User: Which surface of the target, a DUF385 domain-containing protein, does this 80-residue minibinder cover?

Target: MEIQDGTCRAVLVTTGRKSGKEHAVKIRVVIHKGKFYFSRRNPDSDWLKNALCNPNVMIEYQGNIIAGTALLVNDQELCKKISQLKYSDKRSEESRIVLEVNPCE

Starting binder: MAEKYQRAFRRVARMFIRKVRRSPKLSKATKRRLIRIIKRMLRRLLKKYPNDSSKRELYRALLKFMREGRRMIRLAEKSQ

Backbone model:
């Protein structure tokens, strides 16, 4: 499967940290060098907290099912780069909380 | 639809087999046993979810496979 860089909508599936049940949300994703980046200003988002609690996640992308492992991006230069890739206006200068999902090889 | 999930199941299994092979904590005998178990788990998943499974069932199965495989490897490494 070939993953092309760009910005698109995808479904992120996480495991509910309390319920243990699947939670699926359709959100914008930045694909950069074969990895999936999900960003949010609000740290209180359920999908973010779920993925940090249980890093086993899935992405539905262009009809494909991609299993992956999530981690929080601590590199602030990368966080800024993701914002620059996601936005073309003033939001491109804002740092956001960024979740990196590495597809299973 | 089923083909996409089968591909995902296979990719997860390959990841676990690679992780087992690369583990410095596992004996050769344990590595062989774990790889056999992972392959059996994969075969059962591929038979259980051929074509008509609901999307929710497939999400659950894939996520469960990821959790169980990771847990099994971790426990085996601890027991060495």
């Amino acid at each position: 499967m070939e993953i092309q860089d760009g910005t698109c909508r995808a479904v992120l599936v996480t495991t509910g940290r309390k319920s243990g049940k699947e939670h699926a949300v359709k959100i914008r994703v930045v694909i950069h060098k074969g990895k999936f980046y999900f960003s949010r200003r609000n740290p209180d988002s359920d999908w973010l907290k779920n993925a940090l609690c249980n890093p086993n996640v899935m992405i539905e992308y262009q009809g494909n099912i991609i299993a992956g492992t999530a981690l929080l991006v601590n590199d602030q230069e990368l966080c800024k780069k993701i914002s620059q890739l996601k936005y073309s206006d003033k939001r491109s200068e804002e740092s956001r909380i960024v979740l990196e999902v590495n597809p299973c090889e | 639809m089923a083909e996409k999930y089968q591909r995902a199941f296979r990719r997860v299994a390959r990841m676990f087999i690679r992780k087992v092979r690369r583990s410095p904590k596992l004996s050769k005998a344990t590595k062989r046993r774990l790889i056999r178990i992972i392959k059996r788990m994969l075969r059962r998943l591929l038979k259980k979810y051929p074509n008509d499974s609901s999307k929710r069932e497939l999400y659950r199965a894939l996520l469960k496979f990821m959790r169980e495989g990771r847990r099994m490897i971790r426990l085996a490494e601890k027991s060495q």

Reply: It covers a patch of strands and adjoining loops. The binder's first helix lies against target Ile65 and the end of the chain, Cys104 and Glu105. Its third helix crosses target Val13, Val57, Met58 and Ala67, along with the polar Glu22, Asn56 and Glu60. All structures and outcomes here are computed predictions, with no experiment behind them. Each trial is compared with the template, the best design so far.

User: What happens with binder Arg56 to Asp?

Reply: The swap is predicted to be very harmful. Arg56, on the third helix, only brushes target Lys21 and Glu22, yet with Asp the binder has no reliable placement. A negative charge may be unwelcome so near Glu22.

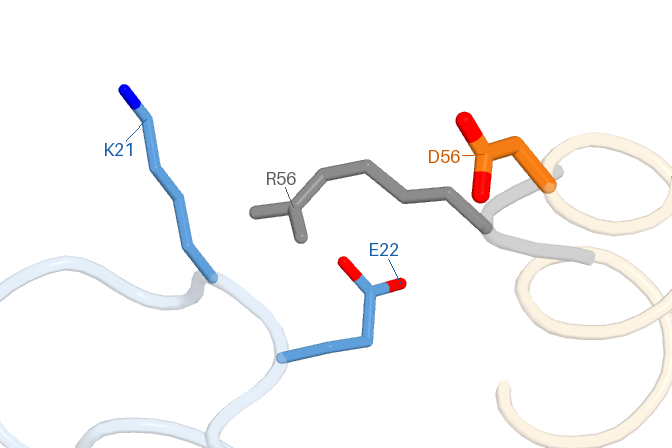
Binder Arg56 to Asp, with the old side chain gray, the new one orange, and target Lys21 and Glu22 blue. Each close-up shows one of several predicted models, with close polar atoms joined by dashes; the discussion ignores those that don't recur across predictions.

User: And Tyr59 to Leu, on the same helix?

Reply: Predicted binding is about the same, so the template stays. Tyr59 rests on target Val13 and Met58 and hydrogen-bonds to Glu60. Leu keeps the nonpolar contacts and reaches Glu22 but gives up the bond, which suggests the bond is dispensable. Binder Leu62 also loses touch with target Met58, and binder Arg70 with target Asn56.

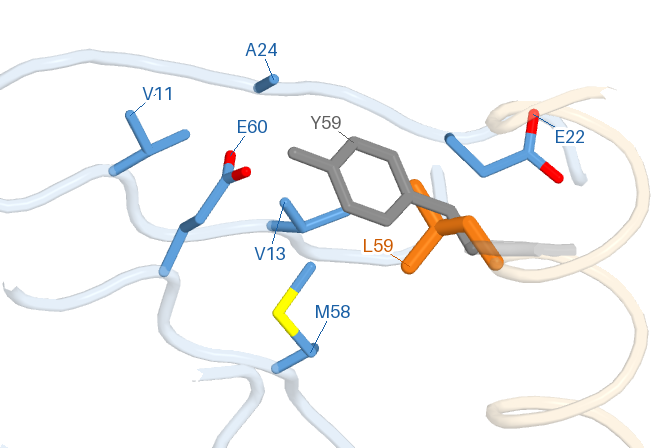
Binder Tyr59 to Leu, with target Val13, Glu22, Met58 and Glu60.

User: What about Leu63 to Ala?

Reply: The modelled interaction gets much weaker. Leu63 sits against target Val57 from the middle of the third helix, and the Ala variant finds no dependable fit. A methyl group is probably too small to fill that space.

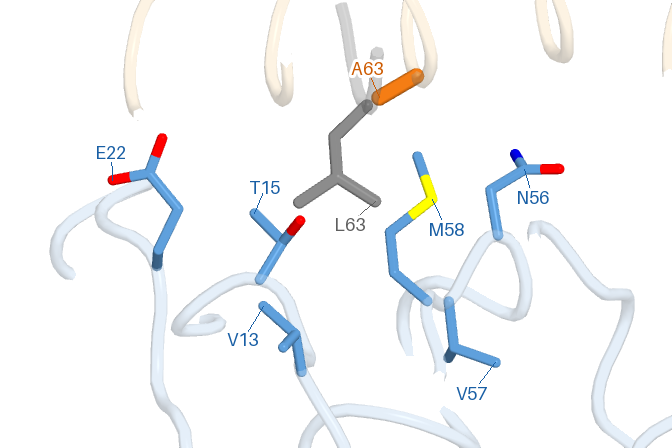
Binder Leu63 to Ala, with target Val13, Val57 and Met58.

User: How does Tyr59 to Ile fare?

Reply: Predicted affinity rises sharply, and this becomes the template. Ile keeps target Met58 while losing Val13 and the bond to Glu60, and binder Arg11 now meets target Glu105. Its compact, branched shape may seat the helix better, though the contacts do not explain why it so outperforms Leu.

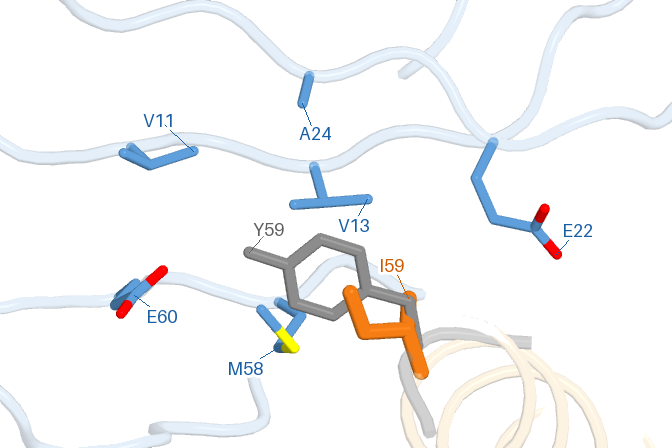
Binder Tyr59 to Ile, with target Val13, Glu22, Met58 and Glu60.

User: What do Val12 to Phe and Arg70 to Ser do together?

Reply: The pair is predicted to bind far worse. In the template, Val12 on the first helix touches target Cys104, and Arg70 on the third hydrogen-bonds to target Asn56 and Thr69. The variant cannot be placed with confidence. Phe may crowd the surface, or Ser may fall short of those partners, but the effects cannot be separated.

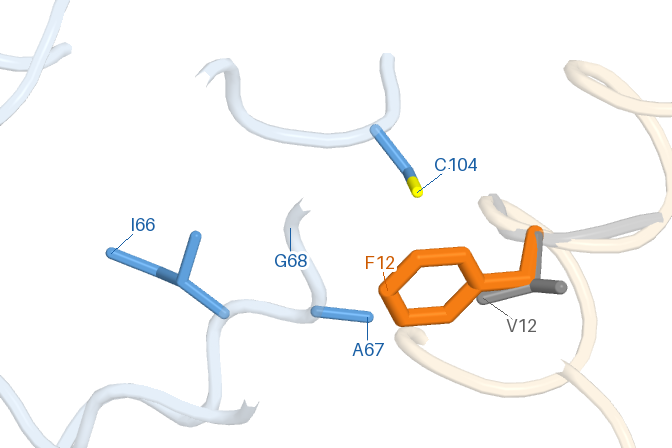
Binder Val12 to Phe, laid onto the earlier pose, with target Ala67, Gly68 and Cys104.

User: And Arg70 to Leu, alone?

Reply: Predicted binding is much weaker, and no convincing complex forms. The Leu side chain cannot replace the hydrogen bonds to target Asn56 and Thr69, so this edge of the site seems to need a polar partner.

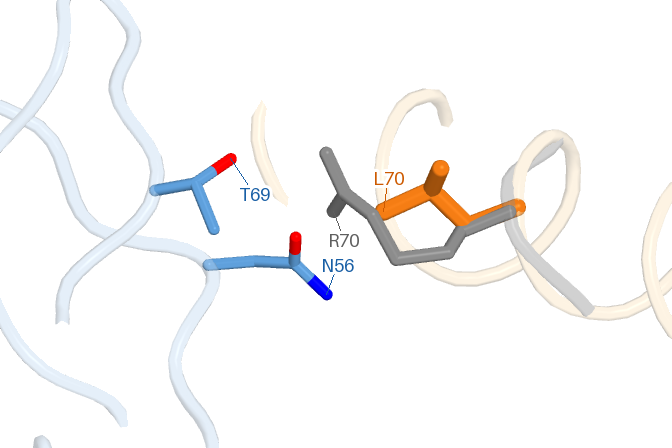
Binder Arg70 to Leu, with target Asn56 and Thr69.

User: What comes of Tyr5 to Ile?

Reply: Predicted affinity falls steeply. Tyr5, near the start of the first helix, lies against target Ile65, and with Ile the binder's position becomes uncertain. Being hydrophobic is apparently not enough here, and the reach and flat face of a ring may matter.

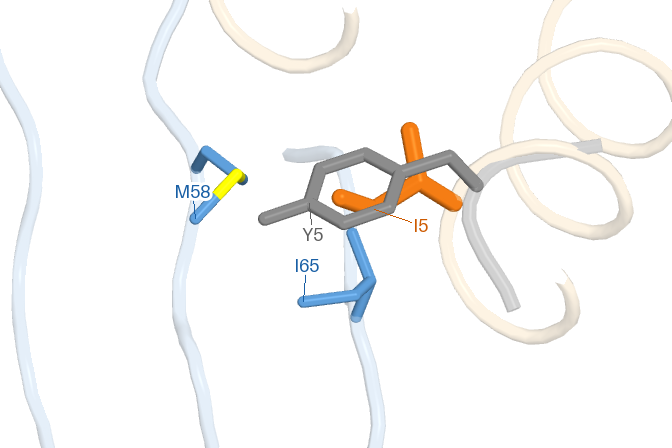
Binder Tyr5 to Ile, laid onto the earlier pose, with target Met58 and Ile65.

User: How about Leu63 to Asn?

Reply: It is predicted to be severely harmful. The template's Leu covers target Val57, whereas the variant has no trustworthy bound arrangement. Asn is close to Leu in size, so the likely problem is burying a polar amide against a nonpolar surface.

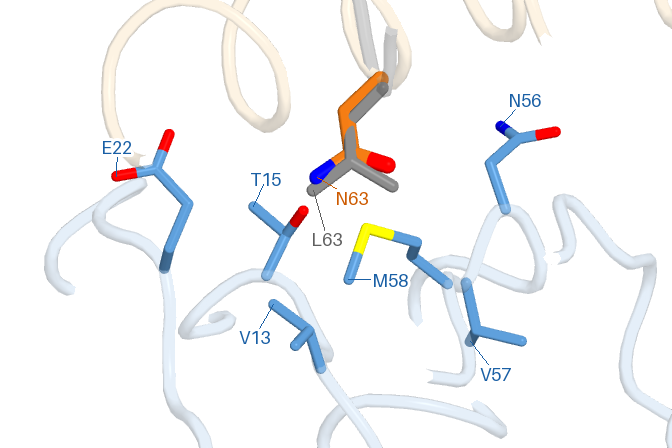
Binder Leu63 to Asn, laid onto the earlier pose, with target Val13, Val57 and Met58.

User: What does Arg70 to Gln do?

Reply: The swap is predicted to be harmless, but brings no gain and is not kept. Gln holds the hydrogen bond to target Asn56 and drops Thr69, while binder Arg11 and Arg14 gain salt bridges to target Glu105. Set beside Leu, this suggests that hydrogen bonding matters more at position 70 than positive charge.

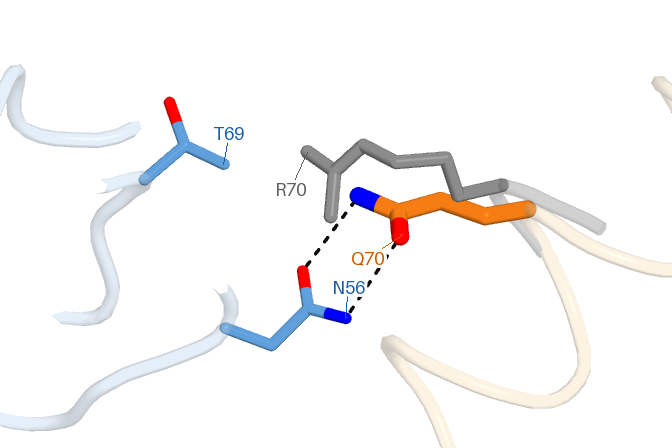
Binder Arg70 to Gln, with target Asn56 and Thr69.

User: And Arg7 to Trp with Arg14 to Lys?

Reply: Together these first-helix swaps make the modelled interaction far weaker. Arg7 has no lasting partner, and Trp only grazes target Ile65. Arg14 hydrogen-bonds to the backbone of target Glu105, while Lys makes no stable contact. The lost bond or the bulky ring could be responsible, and this trial isolates neither.

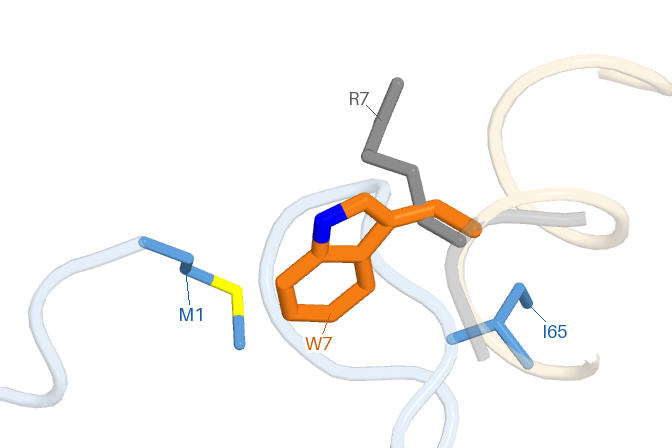
Binder Arg7 to Trp, with target Met1 and Ile65.

User: What about Arg7 to Glu?

Reply: Predicted affinity is essentially unchanged, and the template keeps Arg. Neither side chain holds on to the target, which probably explains why reversing the charge is tolerated. Elsewhere, binder Lys4 leaves target Gly63 to hydrogen-bond with Asn64, and binder Ile59 picks up target Glu22.

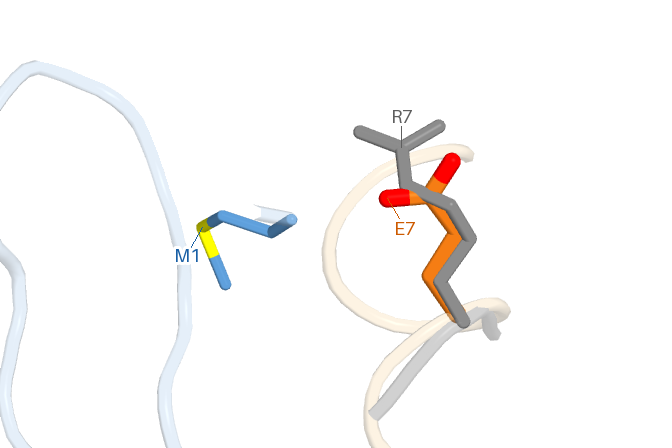
Binder Arg7 to Glu, with target Met1.

User: How do Val12 to Glu and Ile59 to Leu fare?

Reply: This variant is predicted to bind much worse. Val12 and Ile59 rest on target Cys104 and Met58 respectively, and with both replaced no clear binding mode emerges. The earlier trials already put Leu behind Ile at position 59. A charge against Cys104 may add to the cost, but its share is unknown.

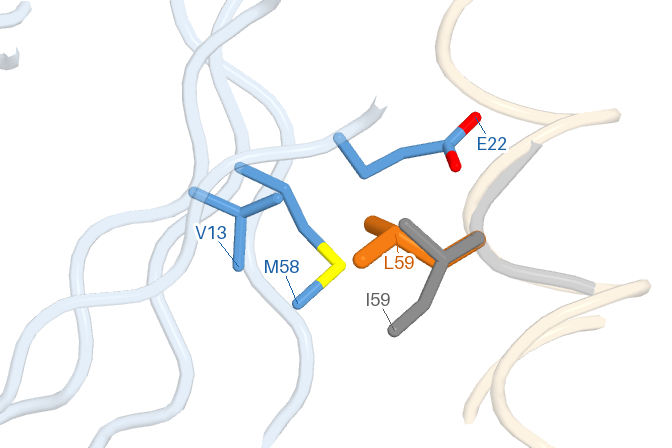
Binder Ile59 to Leu, laid onto the earlier pose, with target Val13, Glu22 and Met58.

User: What happens with Tyr5 to Trp and Arg67 to Gln?

Reply: Predicted binding is stronger, and both swaps enter the template. Trp keeps target Ile65 and extends to Met58. On the third helix, Arg67 skims target Thr15, Asn54 and Asn56, and Gln skims just the asparagines. Binder Lys4 shifts from target Gly63 to Ile65, and binder Ile59 gains target Glu22. A larger ring covering more nonpolar surface is a plausible cause, though neither swap can be credited alone.

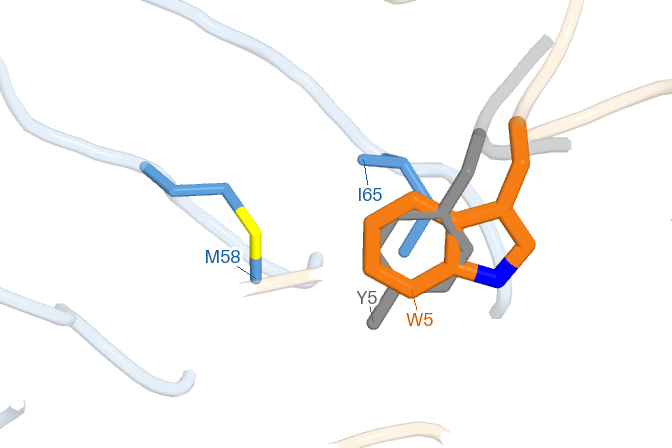
Binder Tyr5 to Trp, with target Met58 and Ile65.

User: And Met66 to Gln?

Reply: Predicted affinity falls a long way. Met66, on the third helix, lies across target Asn56, Ala67 and Gly68, and the Gln variant has no settled position. Gln is similar in length, but its amide is probably a poor cover for the small, nonpolar Ala and Gly surface.

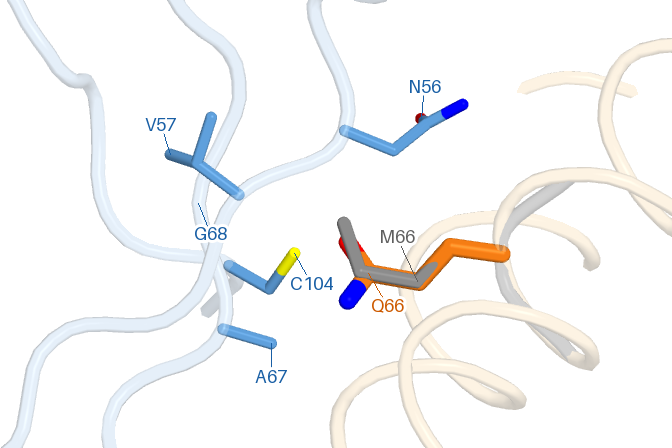
Binder Met66 to Gln, laid onto the earlier pose, with target Asn56, Ala67 and Gly68.

User: What about Met66 to His?

Reply: The modelled interaction holds about level, so Met stays. His loses target Ala67 but fits against Asn56, Gly68, Thr69 and Cys104, and hydrogen-bonds to Asn56 and Thr69. Binder Gln67 also gains a bond to target Asn54. Polarity is thus tolerated here, perhaps when a flat ring supplies packing and its nitrogens find partners.

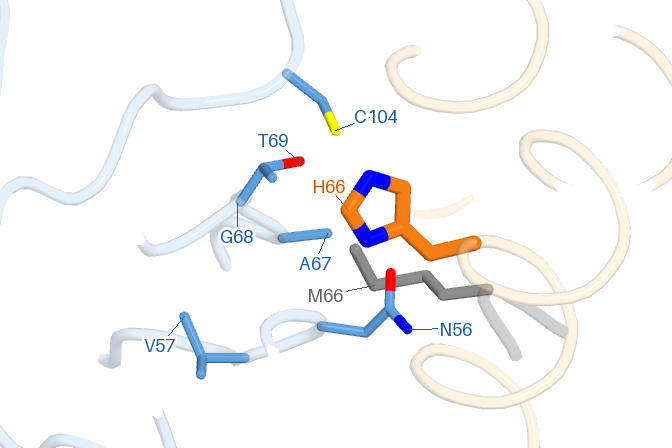
Binder Met66 to His, with target Asn56, Gly68, Thr69 and Cys104.

User: How does Ile59 to Asn turn out?

Reply: It is predicted to be highly harmful. Ile nestles against target Glu22 and Met58, while Asn leaves the binder without a credible fit. Tyr, Leu and Ile all offer Met58 a hydrophobic surface, which a short amide presumably cannot.

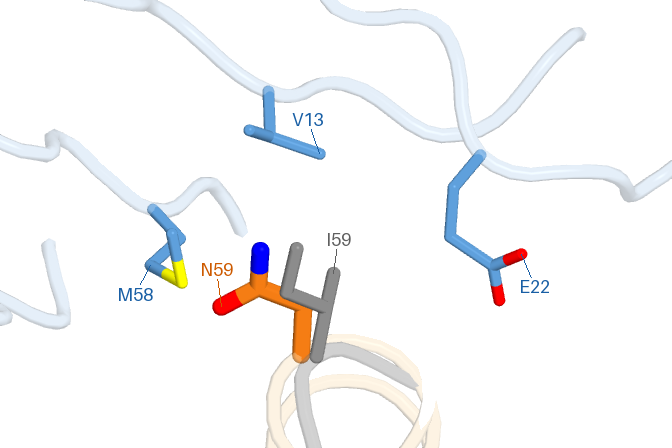
Binder Ile59 to Asn, laid onto the earlier pose, with target Val13, Glu22 and Met58.

User: What does Arg11 to Asn do?

Reply: The design is predicted to bind better and becomes the template. Arg11, on the first helix, makes only glancing contact with target Met1 and Cys104 in the preceding template. Asn settles against target Glu105, and binder Arg14 now leans on it too. The shorter side chain may let the end of the target chain lie closer.

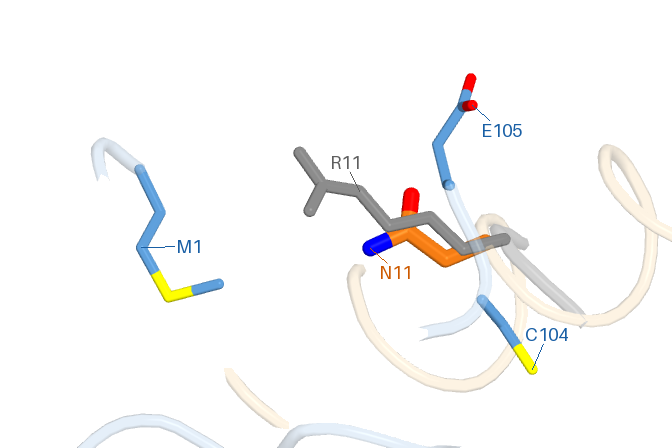
Binder Arg11 to Asn, with target Met1, Cys104 and Glu105.

User: And Leu63 to Phe?

Reply: The swap is predicted to be harmless but no better, so Leu remains. Phe keeps target Val57 and adds Val13 and Met58. Given the Ala and Asn results, the position seems to need a sizeable hydrophobic group, with little to gain from going beyond Leu.

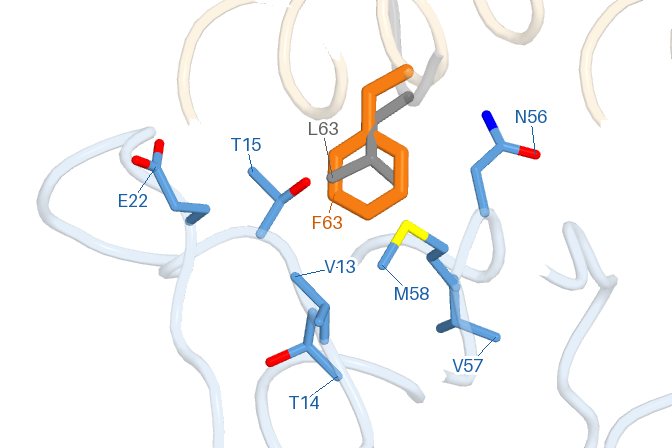
Binder Leu63 to Phe, with target Val13, Val57 and Met58.

User: Which design comes out best overall?

Reply: The one carrying Tyr5 to Trp, Arg11 to Asn, Tyr59 to Ile and Arg67 to Gln. It is predicted to bind far better than the start, with a confidently modelled interface.

Its sequence: MAEKWQRAFRNVARMFIRKVRRSPKLSKATKRRLIRIIKRMLRRLLKKYPNDSSKRELIRALLKFMQEGRRMIRLAEKSQ

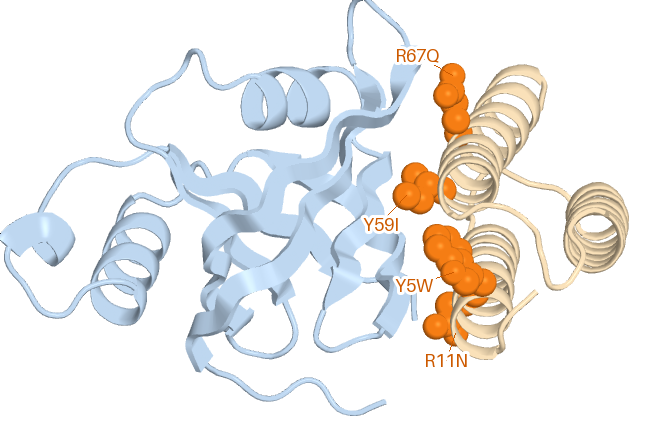
The whole final complex, with the target pale blue, the binder pale orange and the side chains that differ from the start as orange spheres.

User: So what does this target want from a binder?

Reply: The predictions favor a hydrophobic core on the binder's third helix: Ile at 59 against target Met58, Leu or Phe at 63 over target Val57, and Met or a hydrogen-bonding His at 66 beside target Asn56. At the edge, position 70 does best with a long polar side chain, Arg or Gln, that reaches Asn56. Binder Leu62 adds packing, and binder Lys55 and Arg60 form salt bridges with target Glu60 and Glu22, though no trial probes them.

On the first helix, they favor an aromatic ring at 5 over target Ile65, with Trp doing best alongside binder Gln67, and Asn at 11 beside target Glu105. Val12 and Arg14 are safest left alone, although the evidence comes only from paired swaps.

They argue against Asp at 56, Asn at 59 or 63, Ala at 63, Gln at 66, Ile at 5 and Leu at 70. In general, the predictions favor keeping the nonpolar centre filled and free of amides, with hydrogen bonds preserved at the rim around target Asn56.